# Reshaping a minibinder's interface with gluconate 2-dehydrogenase subunit 3

The target was gluconate 2-dehydrogenase subunit 3 from Flavobacteriaceae, or possibly one domain of it: MKRSTFLNRISLGTGGLLIIPAVSLVQSCSYRPTLRTTISASDSPLLDEIGETIIPTTDAVPGAKAANIGSYMVLMYEDCMTPEDQQLFVEGINELDQRASQTYGESFTTIEDVQKLELLYTIQNEAEAYYLTMEGLEKVPVHYFSLLKNLTISGYFSSKIGMMEARNYVPIPGKFESCIPYSKYDKPWAI

The starting design was a minibinder of 65 residues: SFIERLIEIAEGKKENYPEYSEFWKNFLKKVLEQKKKGKLSKEDRHELQKELDKIFLKMYKDLFG

In silico complex, binder last:
Amino acid sequence: MKRSTFLNRISLGTGGLLIIPAVSLVQSCSYRPTLRTTISASDSPLLDEIGETIIPTTDAVPGAKAANIGSYMVLMYEDCMTPEDQQLFVEGINELDQRASQTYGESFTTIEDVQKLELLYTIQNEAEAYYLTMEGLEKVPVHYFSLLKNLTISGYFSSKIGMMEARNYVPIPGKFESCIPYSKYDKPWAI
Amino acid sequence: SFIERLIEIAEGKKENYPEYSEFWKNFLKKVLEQKKKGKLSKEDRHELQKELDKIFLKMYKDLFG
């Protein structure tokens, strides 16, 4: 991998390979989300929608909203995240909501469920591509979607629902299956 | 509090997921050792939470594959 290409991707500080391309200016957006500098309880509805898209309600088990995933993410942001992870989380949430605005004209919270899934699947594919370009590097900055998936998994399994119901969860192949292999990157949020 | 949340999680998971009992026993031991110190910095909370997340990530991969 070329050193200049790597540094350009990292120096933007927007979650790695999520360099906002200049061509995004051609997308007409009717919704312009407010850029956050922190995460608070007022962001729980958006975080609930993100988590529920990652771990959806099925006929077999409740989804992430039933686990109060938005409140969990706010708690982790406040109590446990390093300043670096906090910045990554805020920038990632802003980027995701801006992507919803640019692609569908509405906030992530208000777009259709199919659109939510399409967007997160696209972002997951970008995160996978990002990690492939970083193959062989000793230390790899975490993609913000990896952070969101890990938070969703951790919050779900630490909830009362995760204690009692998750054992009966039937995997849905092709839908956010298997997190990007963290063993390849050792510590994805690099402490 | 943070420590009480981790104790509750570890004890509940130990009961409900006996195939992971060694991981939960070891984690609970670390949490109780940290409780004895009496001070819990944000960095300490981050490290304990990171260890918990690794256990959940392993469980997720084992159960949902």

Nothing was measured in a laboratory; every structure and every effect on binding was a model's prediction.

The site on the target was mostly helical. One side ran from Tyr72 to Thr82, and the other from Asn150 to Arg167, including the nonpolar Ile153, Phe157 and Met163. A target loop bearing Trp189 lay alongside. The binder's third helix spanned both sides, while its first helix and the following loop mainly met the region around target Met163.

Each variant was made from the running best and compared with it. All replacements were in the binder, and every residue numbered above 65 belongs to the target.

## The first helix and the ends of the third

The first variant, Asn16→Trp, was predicted to be strongly deleterious. At the end of the binder's first helix, Asn16 had formed a hydrogen bond to the backbone of target Met163. The variant could not be placed on the target with confidence, so its new contacts were unknown. A bulky indole was probably a poor substitute for a small amide lying so close to the target's main chain.

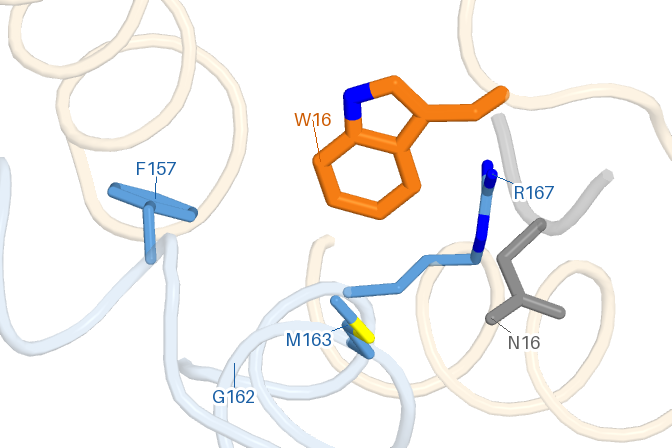
Asn16→Trp is overlaid on the earlier pose, with the old side chain in gray, the new one in orange, and target Phe157, Gly162, Met163 and Arg167 in blue. Each close-up shows one of several predicted models, with close polar atoms joined by dashes; some don't hold up in repeat predictions, and the text doesn't count them.

Phe2→Val and Ile9→Lys, made together, ranked far lower than the starting design. Both lay in the first helix, where Phe2 had rested against target Cys80 and Ile9 against Ser158 and Met163. No reliable complex emerged. Shrinking one nonpolar side chain or putting a charge on the other could each have disturbed that packing, and the two effects could not be separated.

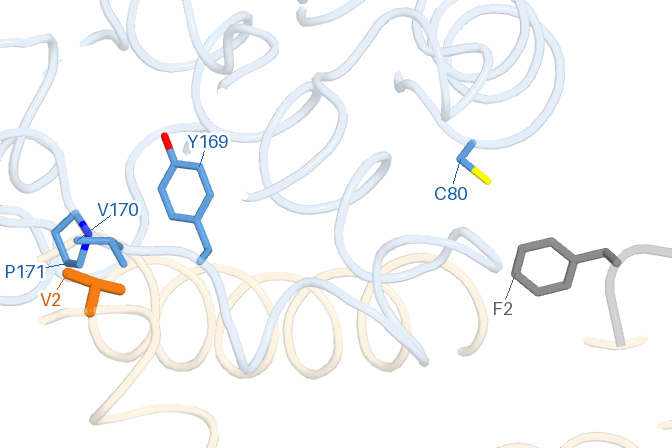
Phe2→Val is overlaid on the earlier pose, with target Cys80, Tyr169, Val170 and Pro171.

With Phe64→Trp, the design was predicted to bind much more weakly. Phe64, at the far end of the third helix, had lain against target Phe157 and Ala166. Tryptophan kept the aromatic character, yet the binder's position became uncertain, which suggested that the larger ring system did not fit this spot.

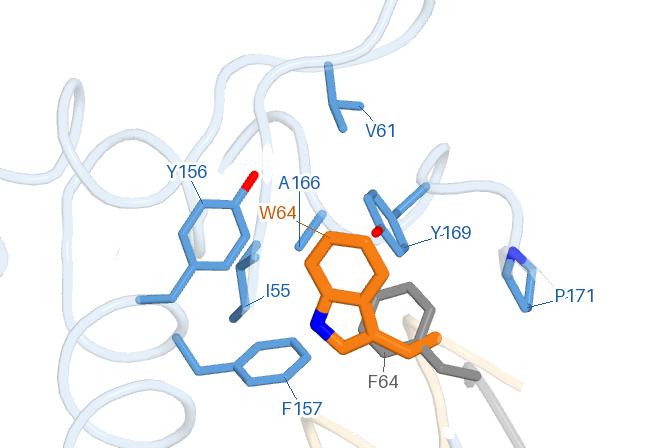
Phe64→Trp is shown on the earlier pose among target residues including Tyr156, Phe157, Ala166 and Tyr169.

His46→Tyr was predicted to destabilize the complex severely. From early in the third helix, His46 had hydrogen-bonded to the backbone of target Cys80 and leaned on Thr82. The variant's placement was too doubtful to interpret. Tyrosine holds its polar group farther out than histidine does, so it may have overshot the backbone partner.

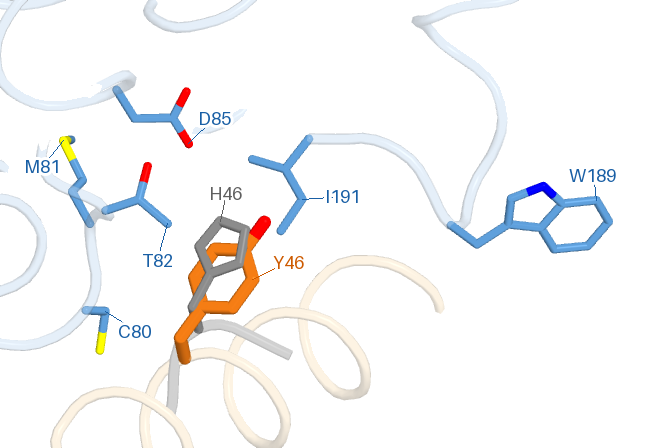
His46→Tyr is shown with target Cys80, Met81, Thr82, Asp85, Trp189 and Ile191.

The replacement Phe64→Met was predicted to be highly damaging. It offered target Phe157 and Ala166 a flexible nonpolar chain in place of a flat ring, and gave no dependable binding mode. Since tryptophan had also fared badly, the position seemed to need the particular size and shape of phenylalanine.

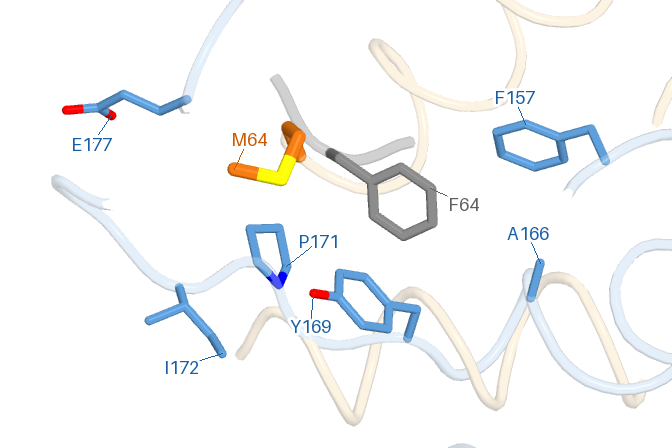
Phe64→Met is set on the earlier pose near target Phe157, Ala166, Tyr169 and Pro171.

## The target's backbone from Glu78 to Met81

Arg45→Pro ranked far below the running best, which was still the starting design. Arg45 had reached from the third helix to make a hydrogen bond with the backbone of target Asp79, and with proline the model found no convincing arrangement. Proline cannot donate such a bond and also tends to break helices, so either property could have been responsible.

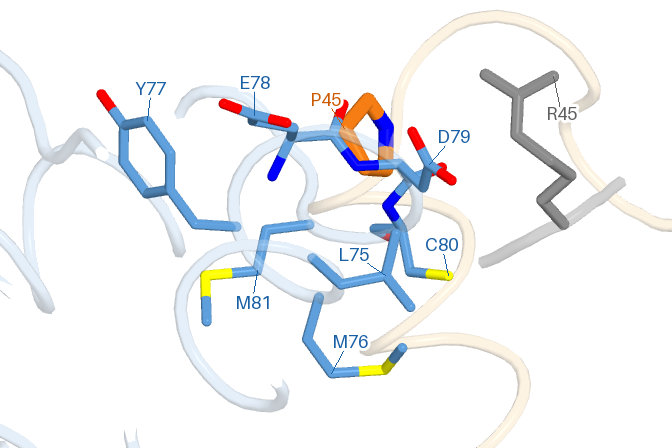
Arg45→Pro is overlaid on the earlier pose beside the target stretch from Leu75 to Met81.

Lys42→Arg was predicted to be beneficial and became the running best. Near the start of the third helix, the lysine had lain against target Asp79 and hydrogen-bonded to the backbone of Met81. Arginine gave up the Asp79 packing but bonded to the backbones of both Glu78 and Met81. Carbonyl groups at the end of a helix often lack partners, and a broad guanidinium group can serve several at once, a plausible source of the gain. Arg42 was carried forward.

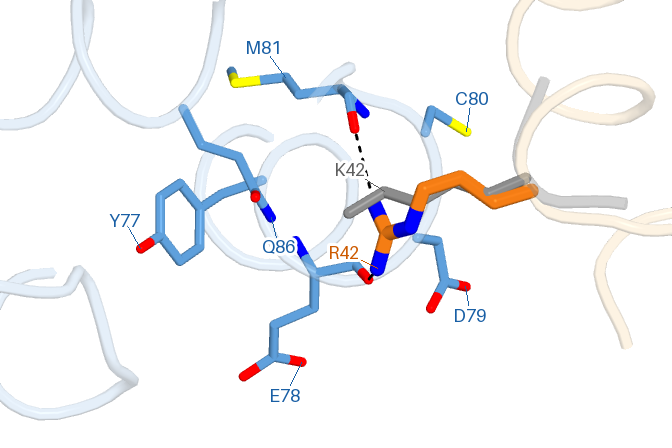
Lys42→Arg is shown with target Tyr77, Glu78, Asp79, Cys80, Met81 and Gln86.

## The surface around target Ser158 and Met163

The variant combining Ile9→Asp with Lys54→Ile was predicted to bind more weakly than the Arg42 design. Ile9 had packed against target Ser158, whereas aspartate only grazed Ser158 and Met163. Position 54, in the third helix, had no lasting target contact before or after, although binder Lys50 gained one with target Ile191. Lost nonpolar packing at position 9 was a likely cause, but the pairing left that unproven.

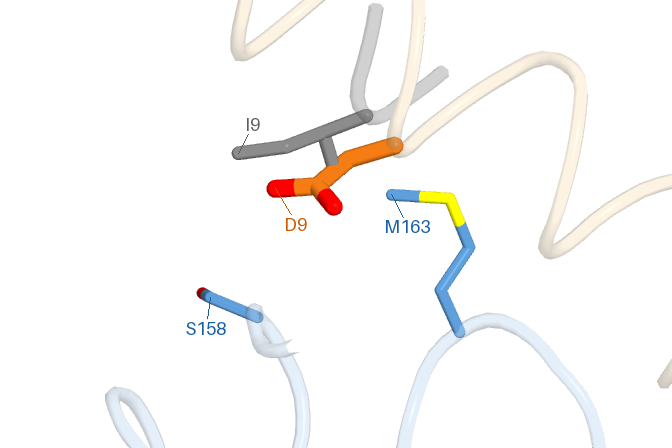
Ile9→Asp is shown beside target Ser158 and Met163.

Together, Tyr17→Phe and Lys61→Met were predicted to be strongly deleterious. Tyr17, in the loop after the first helix, had hydrogen-bonded to the backbones of target Gly162 and Met163 while lying against Met163 and Arg167. Lys61, in the third helix, had made no regular contact. The variant could not be positioned reliably, and the old contacts cast more suspicion on the missing tyrosine hydroxyl than on the lysine.

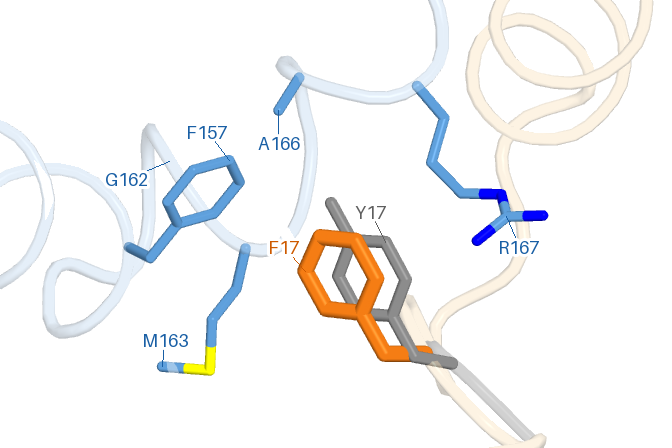
Tyr17→Phe is laid onto the earlier pose with target Phe157, Gly162, Met163, Ala166 and Arg167.

Ile9→Val, on its own, ranked lower than the running best. Valine is just one carbon smaller, but the packing against target Ser158 faded to a light brush with Ser158 and Met163, and the binder shifted on the target. Aspartate had lost contact in the same way, so reach appeared to matter here, and being nonpolar was not enough.

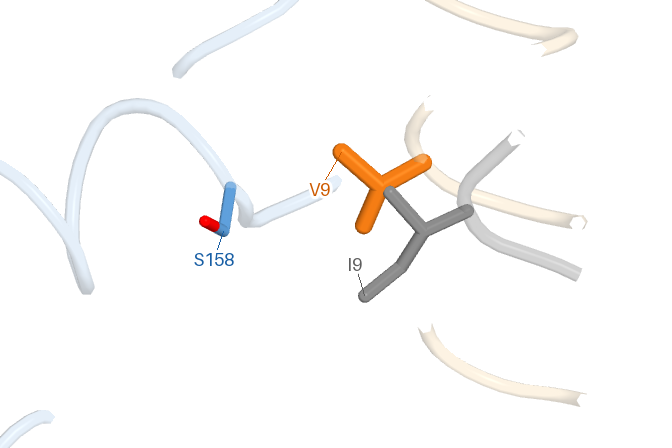
Ile9→Val is shown next to target Ser158.

A variant carrying Tyr17→Arg and Leu63→Met was predicted to destabilize the complex greatly. It removed the ring and hydroxyl that had met the target around Gly162 and Met163. It also replaced a leucine, late in the third helix, that had touched target Phe157 and Ala166. No trustworthy geometry resulted. Both new side chains were more flexible and may have fitted less snugly, but neither could be blamed alone.

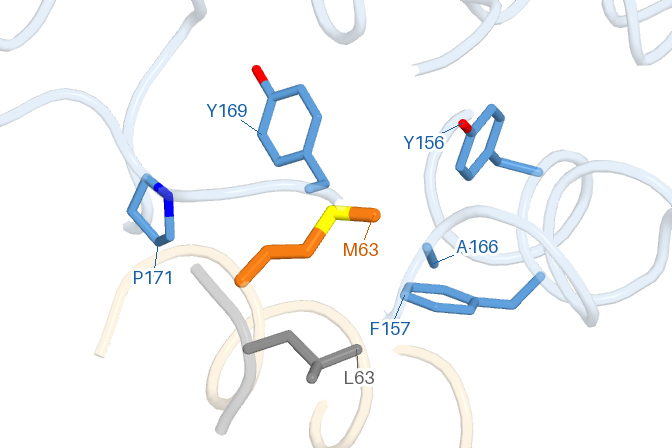
Leu63→Met is overlaid on the earlier pose with target Tyr156, Phe157, Ala166, Tyr169 and Pro171.

## From target Ser154 to Arg167

Gln49→Met with Asp53→Leu was predicted to be very damaging. In the middle of the third helix, Gln49 had hydrogen-bonded to target Tyr72 and Ser154 and rested on Met76 and Cys80, while Asp53 had also bonded to Ser154. The model could not settle the variant on the target. Nonpolar side chains of similar size would cover those target hydroxyls without satisfying them, which may explain the pair's result.

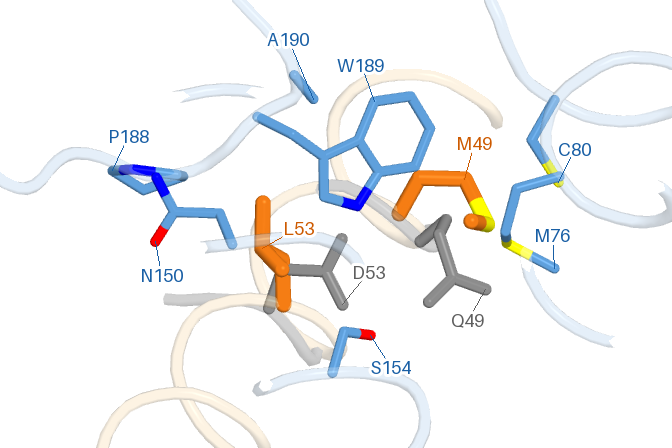
Gln49→Met and Asp53→Leu are set on the earlier pose among target residues including Met76, Cys80, Ser154 and Trp189.

Much weaker binding was predicted for Tyr17→Leu. Leucine had neither a hydroxyl for the backbone of target Gly162 and Met163 nor a flat face to lay against Arg167, and the binder's placement was uncertain. This single replacement suggested that nonpolar bulk could not do the tyrosine's job.

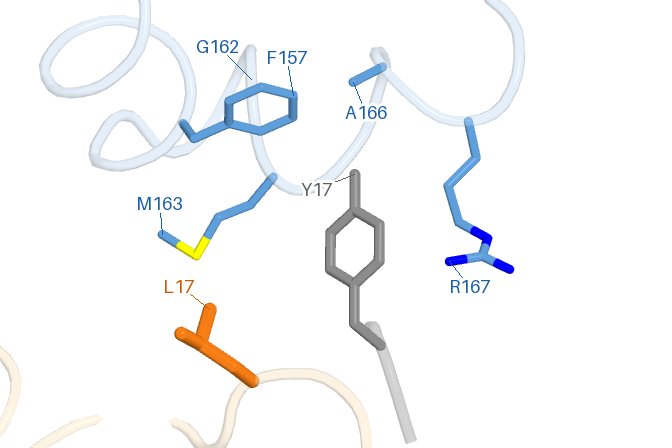
Tyr17→Leu is shown on the earlier pose with target Phe157, Gly162, Met163, Ala166 and Arg167.

Lys13→Leu was predicted to be about neutral, and the running best kept its lysine. This first-helix residue had hydrogen-bonded to the backbone of target Phe157 and lain along Met163. Leucine lost the bond but preserved the Met163 contact, which hinted that the hydrocarbon part of lysine supplied much of its value.

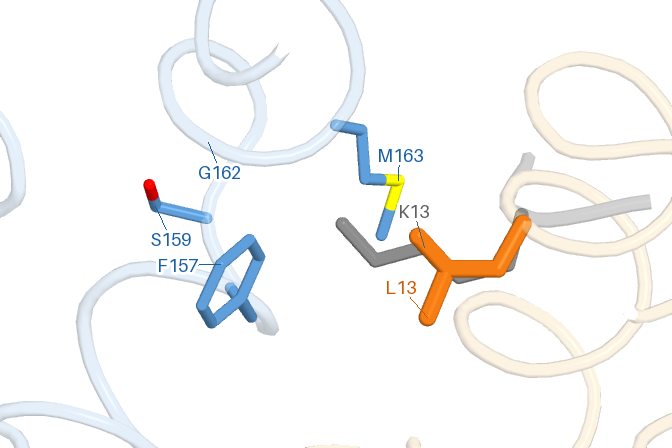
Lys13→Leu is shown with target Phe157, Ser159, Gly162 and Met163.

The pair Glu19→Gln and Phe56→Ala ranked far lower. Glu19, in the binder's loop, had formed a salt bridge with target Arg167, and the uncharged glutamine kept no consistent contact. Phe56, in the third helix, had covered target Ser154, Phe157 and Ser158, whereas alanine reached only Ser154. The binder also moved on the target. The lost charge, the lost packing or both could have accounted for the drop.

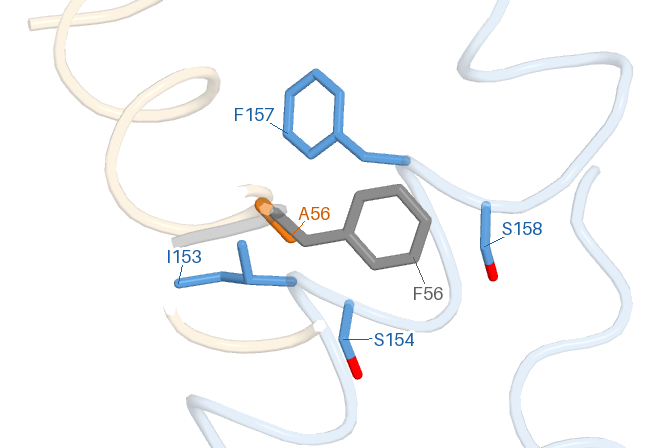
Phe56→Ala is shown with target Ile153, Ser154, Phe157 and Ser158.

Glu19→Asp combined with Lys54→Gly was predicted to be severely deleterious. Aspartate kept the charge that had paired with target Arg167, but on a shorter arm. Lys54 had held no stable contact with the target, though glycine might have loosened the third helix. Without a credible structure for the variant, both explanations remained guesses.

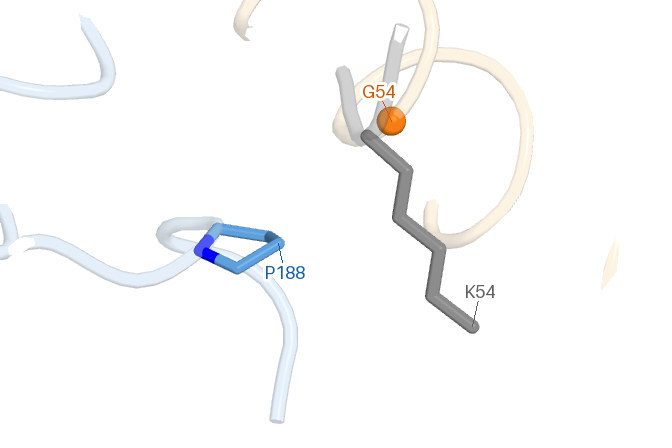
Lys54→Gly is overlaid on the earlier pose near target Pro188.

Phe56→Ile and Leu57→Phe were together predicted to stabilize the complex, and both joined Arg42 in the running best. Ile56 kept the contacts with target Phe157 and Ser158 but let go of Ser154. Leu57 had only skimmed target Asn150, Ile153 and Tyr182, whereas Phe57 settled against Asn150, Ile153, Ser154 and Pro188. Elsewhere, binder Tyr17 lost its bond to target Gly162, and binder Leu63 its contact with Phe157. Moving the ring one position along the helix apparently filled the surface better, although neither replacement was tested alone.

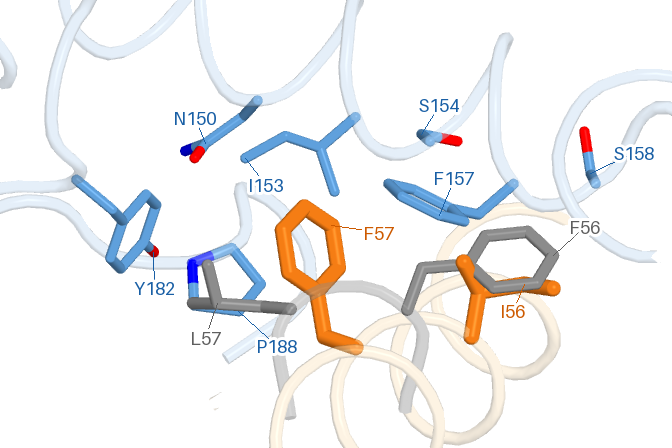
Phe56→Ile and Leu57→Phe are shown with target Asn150, Ile153, Ser154, Phe157, Ser158, Tyr182 and Pro188.

Tyr17→Phe, now made singly, was predicted to bind far more weakly than the new running best. Tyr17 had still been bonded to the backbone of target Met163 and packed against Met163 and Arg167. Removing only its hydroxyl left the binder without a well-defined position. As every variant at position 17 had lacked that group and ranked far lower, the backbone hydrogen bond was probably an anchor.

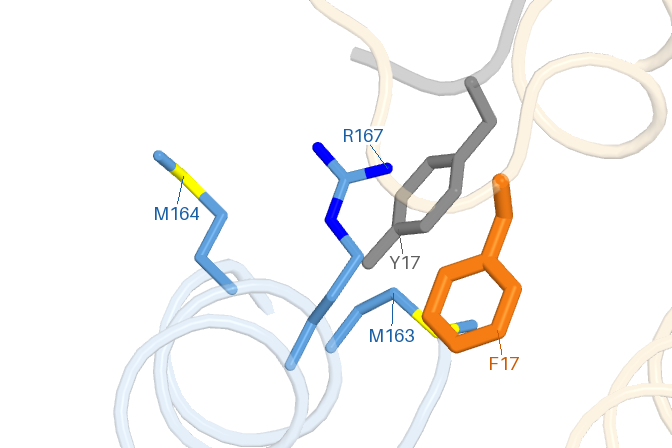
Tyr17→Phe is laid onto the earlier pose beside target Met163, Met164 and Arg167.

## The interface as a whole

The best design overall carried Lys42→Arg, Phe56→Ile and Leu57→Phe: SFIERLIEIAEGKKENYPEYSEFWKNFLKKVLEQKKKGKLSREDRHELQKELDKIIFKMYKDLFG

It ranked far higher than the starting design, and its interface was predicted with confidence.

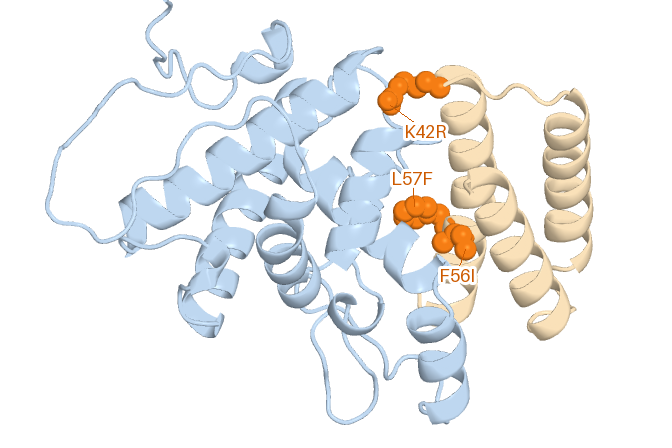
The whole final complex is shown with the target in pale blue, the binder in pale orange and the side chains that differ from the start as orange spheres.

The predictions favored a binder that offered well-placed hydrogen bonds to the target's backbone on both sides of the site. On one side, that meant arginine at position 42 for target Glu78 and Met81, with binder Arg45 and His46 retained for Asp79 and Cys80. On the other, it meant keeping the small, polar Asn16 and a tyrosine at position 17 beside target Met163. Between them, the polar pair Gln49 and Asp53 was preferred opposite target Tyr72 and Ser154.

Nonpolar packing was favored where the shape matched: isoleucine at position 9 against target Ser158, Ile56 and Phe57 together along the target helix from Asn150 to Ser158, and phenylalanine at position 64 against target Phe157 and Ala166. Position 13 tolerated leucine. The importance of binder Glu19 stayed unresolved, since it was never replaced alone and its salt bridge was not among the final contacts.

The predictions argued against removing the Tyr17 hydroxyl, enlarging the side chains at positions 16, 46 or 64, trading the Phe64 ring for a flexible chain, and shortening position 9. They also disfavored making the central polar pair nonpolar, as well as the variants that put proline or glycine into the third helix.